The binder covers a patch of loops and neighbouring helices on an AlpA family transcriptional regulator from Pseudomonadota, a surface that mixes prolines and greasy side chains with charged ones. The binder is an antibody Fv, numbered sequentially along each chain. Every structure and every shift in binding described here is computed, and none is measured.

Target sequence: MQSQPVTLIRRVELQRRVGLSKSAIYDRLDPKSTRHDPSFPRPVSLGGGRAVGFLEHEVDAYIAALVEASRAAA

Starting design: VH: QVKLVQSGAEVKKPGASVKVSCKASGYGFTNADYAWVRQAPGQGLEWIGEILRGFTGANYAQKFQGRATMTADTSTSTVYMELSSLRSEDTAVYYCARYDRRPPGEEVWGQGTTVTVSS VL: DIQMTQSPSSLSASVGDRVTITCQASQDVMAYVNWYQQKPGKAPKLLIYYADKLVSGVPSRFSGSGSGTDYTFTISSLQPEDIATYYCQQTFFTASTFGGGTKVEIK

Modelled complex:
């Protein structure tokens, strides 16, 4: 399981996959936002700068949880 | 009500591997993240990694990438951390901790497992 | 992995004193900061999460504040039972990081 390659995706691709705007992503991450989602994928620091990526397996798990929640509510 | 019970103390030689277990009791085994943290004698806390809820993946501190492996067994409600290529610097108490992201204020720690690496 | 620089490494204060401990992150951690208390021979105990949220049952003399890269933990009136080592932790990035710890003693 852990021998699988780790894939990083950048914010723009995250936006595409989860269907959220840039501001909506940051609202999900910000604990002070009324839209804060503690389960939202957390970033990986890309070195000493401000660049961040997201781990694909965390994004996939998040999307799977959204889909499962939607099907349970239907 | 959730409790974490860890395996007993281990003594290992340099170059060996150790696998520490952390058995969860209570509910929601797969609905939480499980972290591993170590503490060398007289030193601070060092985060090793975590296995994610649903056990679909794990995150590791860069220092442990390639040496640490975290797994889970849902049939026994047990998470494992294996550390390979042991060195004397790996001598520490190893803790597992369970936390929910909702709500994040309820965190449970195991009692710790002493691992000693000596010639 | 990001660094959490915790200060001071140790301090000694009198009962009733205000005690302040700081952590500086090498990058913005968006208030994803925990504070822990650890007594000798015991696992750490979570006191504060999201920088300023007090865990249920933790005495109100403990508090936290901060944003961005700079975070502060305060004991408003030090009690004898507060002798411990305190740690900050960032949980914003997928690879979490602890500060180096602060040993608090009573004079």
């Amino acid at each position: 399981m852990q021998s699988q390659p780790v894939t990083l995706i950048r914010r723009v691709e995250l936006q595409r996959r989860v269907g959220l705007s840039k501001s909506a992503i940051y609202d999900r991450l910000d604990p002070k936002s009324t839209r804060h989602d503690p389960s939202f994928p957390r970033p990986v620091s890309l070195g000493g700068g401000r660049a961040v990526g997201f781990l694909e397996h965390e994004v996939d798990a998040y999307i799977a949880a959204l889909v499962e929640a939607s099907r349970a509510a239907a | 009500q959730v409790k974490l019970v860890q395996s007993g103390a281990e003594v290992k030689k340099p170059g060996a591997s150790v696998k520490v277990s952390c058995k969860a009791s209570g509910y929601g085994f797969t609905n939480a993240d499980y972290a591993w943290v170590r503490q060398a004698p007289g030193q601070g806390l060092e985060w090793i990694g975590e296995i994610l809820r649903g056990f679909t993946g794990a995150n590791y501190a860069q220092k442990f990438q390639g040496r640490a492996t975290m797994t889970a067994d849902t049939s026994t409600s047990t998470v494992y951390m294996e550390l390979s290529s042991l060195r004397s610097e790996d001598t520490a108490v190893y803790y597992c901790a369970r936390y929910d992201r909702r709500p994040p204020g309820e965190e449970v720690w195991g009692q710790g497992t002493t691992v000693t690496v000596s010639s | 992995d990001i660094q959490m620089t915790q200060s001071p490494s140790s301090l000694s204060a009198s009962v009733g004193d205000r005690v302040t401990i700081t952590c500086q992150a090498s990058q913005d951690v968006m208030a994803y900061v925990n504070w822990y208390q650890q007594k000798p021979g015991k696992a750490p105990k979570l006191l504060i999460y999201y920088a300023d949220k007090l865990v249920s049952g933790v005495p109100s003399r403990f508090s936290g504040s901060g944003s961005g890269t700079d975070y502060t933990f305060t004991i408003s009136s030090l009690q004898p039972e507060d002798i411990a080592t305190y740690y900050c932790q960032q949980t914003f990035f997928t690879a979490s990081t602890f500060g180096g710890g602060t040993k608090v003693e009573i004079k």

## Light-chain position 95

Light-chain A95, in CDR-L3, makes no lasting contact with the target. What is the verdict on A to L at position 95?

It is predicted to be beneficial, and this mutant becomes the running best. Leucine makes no lasting contact either, and the salt bridge from heavy-chain E50 to target R42 disappears, so the contacts do not explain the gain.

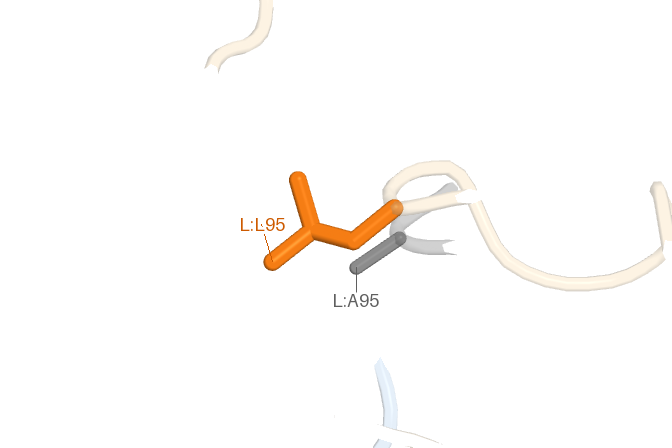
Light-chain A to L at position 95, with the old side chain gray and the new one orange; target residues, blue in these close-ups, are too distant to appear. Dashes in these pictures mark polar contacts in a single prediction; some don't hold up in repeat predictions, and the text doesn't count them.

## Light-chain position 93

Light-chain F93 lies against target P43, V44 and S45. Does F to Y at position 93 help, hurt or do neither?

It hurts predicted binding. Tyrosine covers the same residues, so its hydroxyl may bring a desolvation cost with no hydrogen bond to repay it.

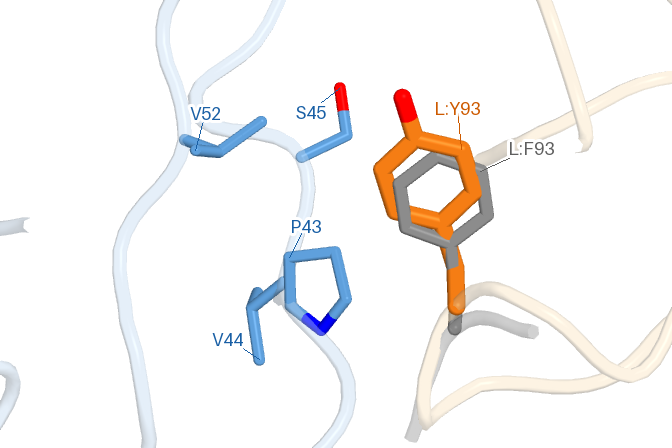
Light-chain F to Y at position 93, beside target P43, V44, S45 and V52.

## Light-chain position 32

Light-chain Y32, in CDR-L1, rests on target L29 and P31 and hydrogen-bonds to H36 and the L29 backbone. Does Y to F at position 32 weaken the interaction?

Yes, the predicted interaction is far weaker. The mutant cannot be placed reliably on the target, which suggests that the missing hydroxyl is an anchor.

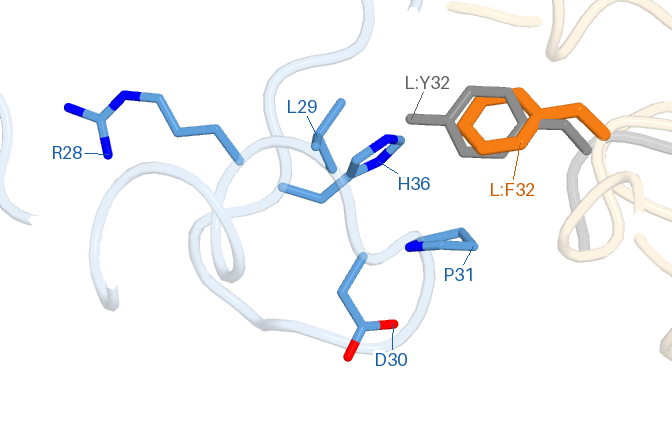
Light-chain Y to F at position 32, with target R28, L29, D30, P31 and H36.

## Heavy-chain position 54

Heavy-chain G54, in CDR-H2, has no stable partner on the target. Would you expect G to K at position 54 to loosen the binder's hold?

No, the modelled hold tightens, making this the running best. Lysine only grazes target E68, but attraction between their opposite charges may contribute.

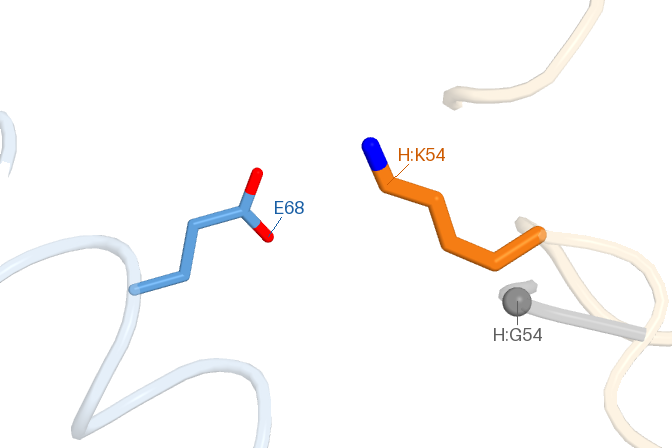
Heavy-chain G to K at position 54, near target E68.

## Light-chain position 50

Light-chain Y50, in CDR-L2, sits against target P31 and H36. Is it true that a mutant with Y to Q at position 50 binds about as well as the running best?

No, it is predicted to bind far worse. Glutamine merely brushes H36 and P38, probably a poor substitute for a flat ring against proline and histidine.

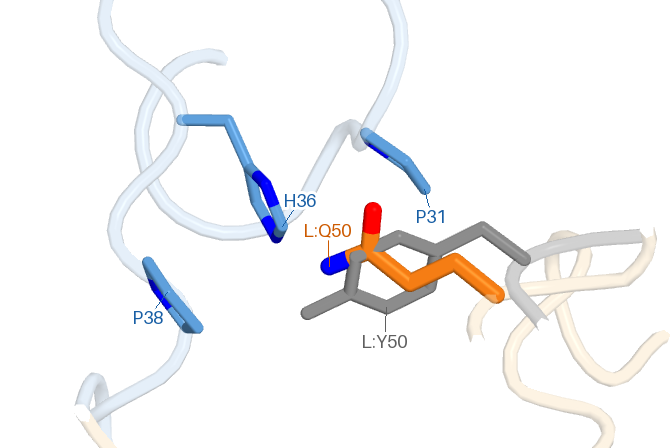
Light-chain Y to Q at position 50, with target P31, H36 and P38.

## Light-chain position 94

Light-chain T94 touches target L55 and shares a backbone hydrogen bond with P43. How does T to V at position 94 fare?

The computed effect is beneficial, and the change joins the running best. Valine keeps the backbone bond and nestles against R42, V44 and L55. A methyl in place of a hydroxyl likely suits these largely greasy surroundings. Salt bridges also form from heavy-chain E50 to target R42 and heavy-chain R102 to target D37.

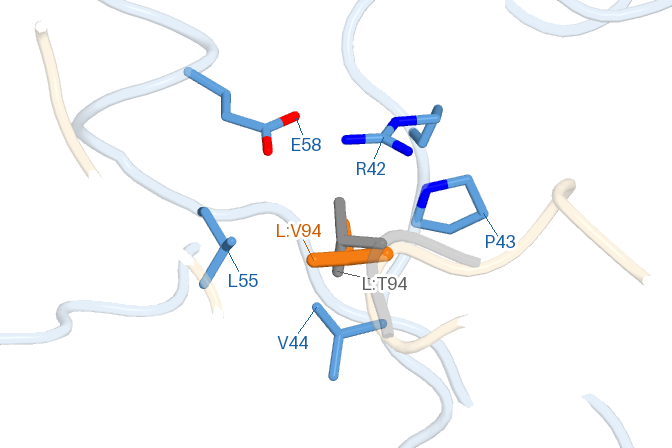
Light-chain T to V at position 94, among target R42, P43, V44, L55 and E58.

## Light-chain position 91

Light-chain T91 makes only glancing contact with target R42. Is T to D at position 91 helpful, harmful or neutral?

It is very harmful to predicted binding. Rather than pairing with R42, the aspartate hydrogen-bonds to target S21 and S23 in a shifted pose, and heavy-chain L52 and N59 lose target E58. The original arrangement may not accommodate a charge here.

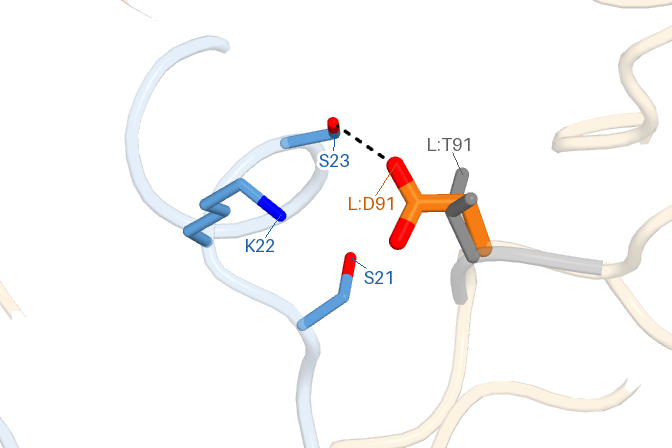
Light-chain T to D at position 91, with the old binder laid onto the new pose beside target S21, K22 and S23.

## Light-chain position 31

Light-chain A31 does not consistently reach the target. Does A to G at position 31 weaken binding?

No, predicted binding is essentially unaffected, and the running best stands. Glycine also stays clear of the target, so the methyl seems dispensable.

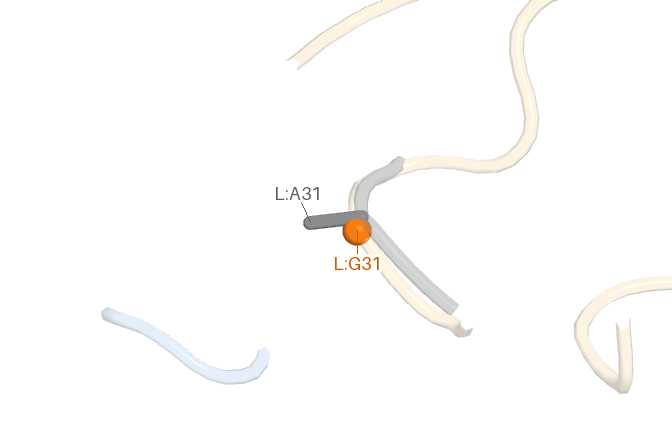
Light-chain A to G at position 31, with no target residue near enough to show.

## Heavy-chain position 28

Heavy-chain G28, in CDR-H1, has no regular contact with the target. Should G to T at position 28 loosen the hold?

No, the computed hold is about the same, and the change is dropped. Threonine finds no partner either.

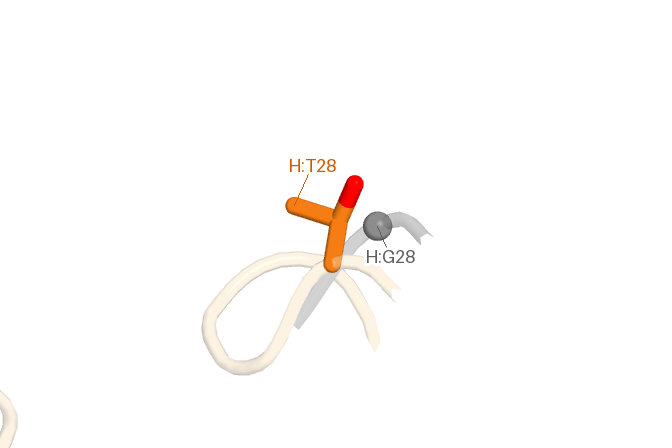
Heavy-chain G to T at position 28, with no target residue within drawing range.

## Heavy-chain position 30 and light-chain position 91

Heavy-chain T30 lacks a lasting target contact, while light-chain T91 brushes R42. With heavy-chain T to K at position 30 and light-chain T to D at position 91, the mutant matches the running best: true or false?

False, it is predicted to bind far worse. The lysine finds no partner, and the aspartate again meets target S21 and S23 in a different pose. Since the aspartate does similar damage alone, it is the likely cause.

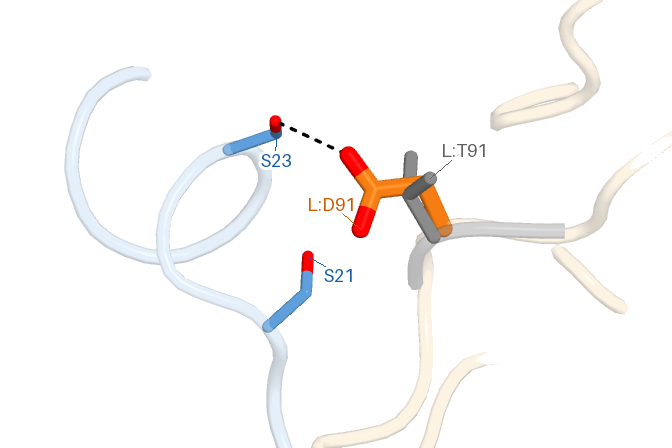
Light-chain T to D at position 91, with the old binder laid onto the new pose near target S21 and S23.

## Heavy-chain position 29

Heavy-chain F29 makes no persistent contact with the target. What is the verdict on F to L at position 29?

The prediction is neutral, so the running best stays. Leucine is also hydrophobic and likewise leaves the target alone.

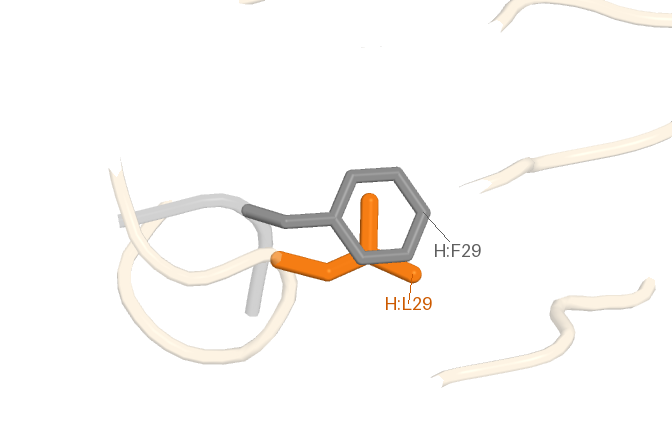
Heavy-chain F to L at position 29, with no target residue close enough to draw.

## Heavy-chain positions 29 and 33

Neither heavy-chain F29 nor D33 steadily touches the target. Together, do F to L at position 29 and D to N at position 33 help, hurt or do neither?

They help predicted binding, and both enter the running best. Neither new residue engages the target, although light-chain Y32 now leans on target R42 and heavy-chain E50 loses its salt bridge there. Leucine alone is neutral, which points to the asparagine or the combination, but the mechanism is unclear.

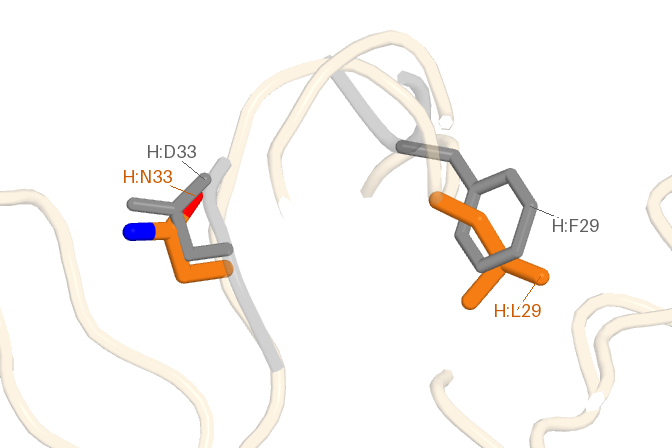
Heavy-chain F to L at position 29 and D to N at position 33, with no target residue near enough to appear.

## Light-chain position 50 again

Light-chain Y50 still covers target P31 and H36. Does Y to K at position 50 weaken the interaction?

Yes, it is predicted to weaken greatly. Lysine keeps P31 but loses H36, and light-chain Y32 and T91 let go of target R42. As with glutamine, a flexible polar chain seems unable to replace the ring.

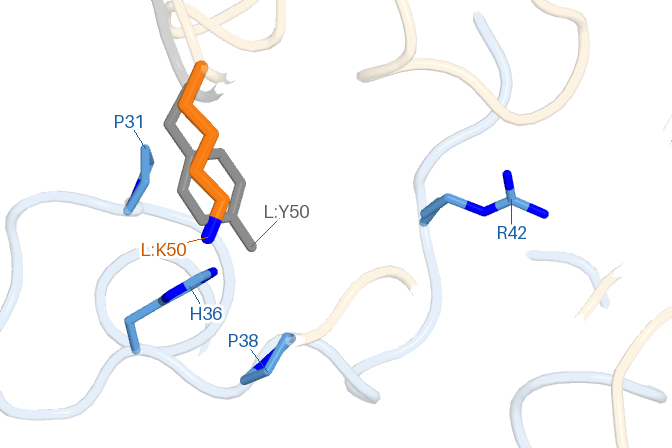
Light-chain Y to K at position 50, with target P31, H36, P38 and R42.

## Light-chain position 93 again

Light-chain F93 spans target P43, V44 and S45. Would you expect F to L at position 93 to loosen the hold?

Yes, the modelled hold is much looser. Leucine retains P43 and V44 but misses S45, and light-chain F92 loses target L29. Taken with the tyrosine result, this suggests that the site favors a broad, wholly nonpolar ring.

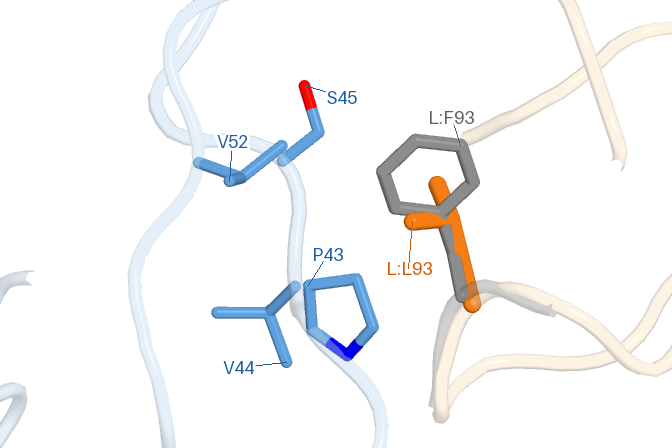
Light-chain F to L at position 93, beside target P43, V44, S45 and V52.

## Light-chain position 32 again

Light-chain Y32 now lies against target L29, P31 and R42, still hydrogen-bonding to H36 and the L29 backbone. On this running best, is it true that Y to F at position 32 leaves binding about equal?

No, predicted binding is again far worse. Phenylalanine touches P31, H36 and R42 but cannot make the hydrogen bonds, and both it and light-chain M30 lose target L29. The ring alone appears insufficient.

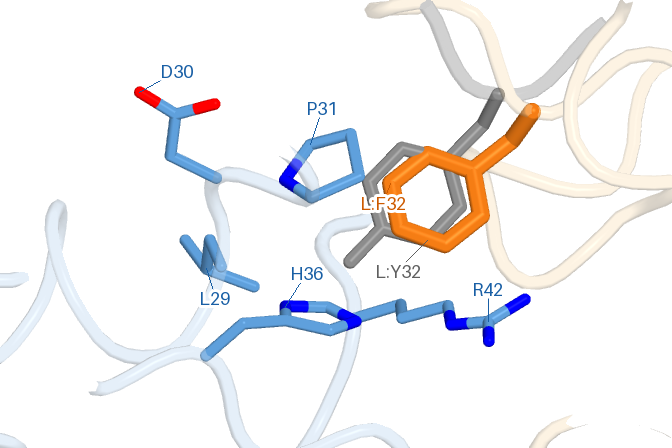
Light-chain Y to F at position 32, among target L29, D30, P31, H36 and R42.

## Light-chain positions 32 and 94

Light-chain Y32 bonds to target L29 and H36, while light-chain V94 sits among R42, V44 and L55. What is the verdict on Y to S at position 32 with V to E at position 94?

The pair is predicted to be severely detrimental, and no dependable pose emerges. Serine lacks tyrosine's ring and reach, and glutamate brings charge to a greasy spot, but their effects cannot be separated.

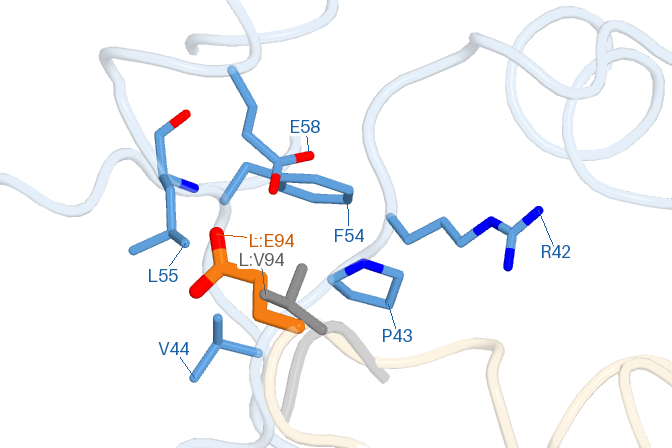
Light-chain V to E at position 94, with the mutant laid onto the earlier pose among target R42, P43, V44, F54, L55 and E58.

## What this target favors

The overall best carries light-chain L95 and V94 with heavy-chain K54, L29 and N33. It is predicted to bind far better than the starting design, with a confidently modelled interface.

Its sequence: VH: QVKLVQSGAEVKKPGASVKVSCKASGYGLTNANYAWVRQAPGQGLEWIGEILRKFTGANYAQKFQGRATMTADTSTSTVYMELSSLRSEDTAVYYCARYDRRPPGEEVWGQGTTVTVSS VL: DIQMTQSPSSLSASVGDRVTITCQASQDVMAYVNWYQQKPGKAPKLLIYYADKLVSGVPSRFSGSGSGTDYTFTISSLQPEDIATYYCQQTFFVLSTFGGGTKVEIK

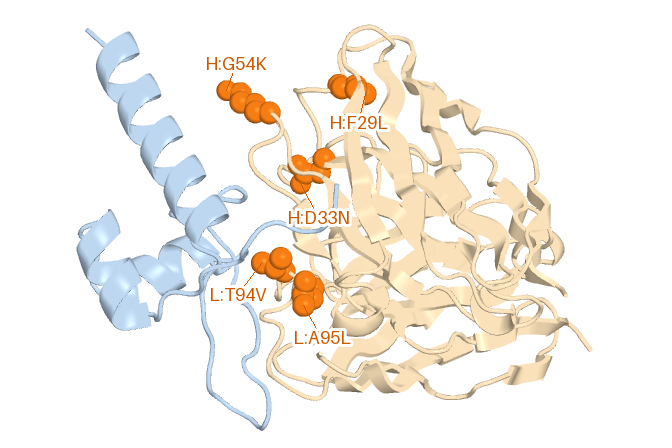
The final complex, with the target pale blue, the binder pale orange and the side chains that differ from the start as orange spheres.

The predictions favor a light chain that covers the target's loops with aromatic and hydrophobic side chains. Position 32 calls for tyrosine, with its hydroxyl bonding to H36 and the L29 backbone. Position 50 prefers its aromatic ring against P31 and H36, position 93 phenylalanine along P43 to S45, and position 94 valine beside V44 and L55. Heavy-chain L52 and N59 hold the helix around H57 and E58, though no alternatives are tested there. The smaller gains from light-chain L95, heavy-chain K54 and the heavy-chain L29 and N33 pair involve little or no direct contact.

In the light chain, the predictions argue against removing the hydroxyl at 32, flexible polar residues at 50, tyrosine or leucine at 93, and aspartate at 91, even with the target's R42 close by.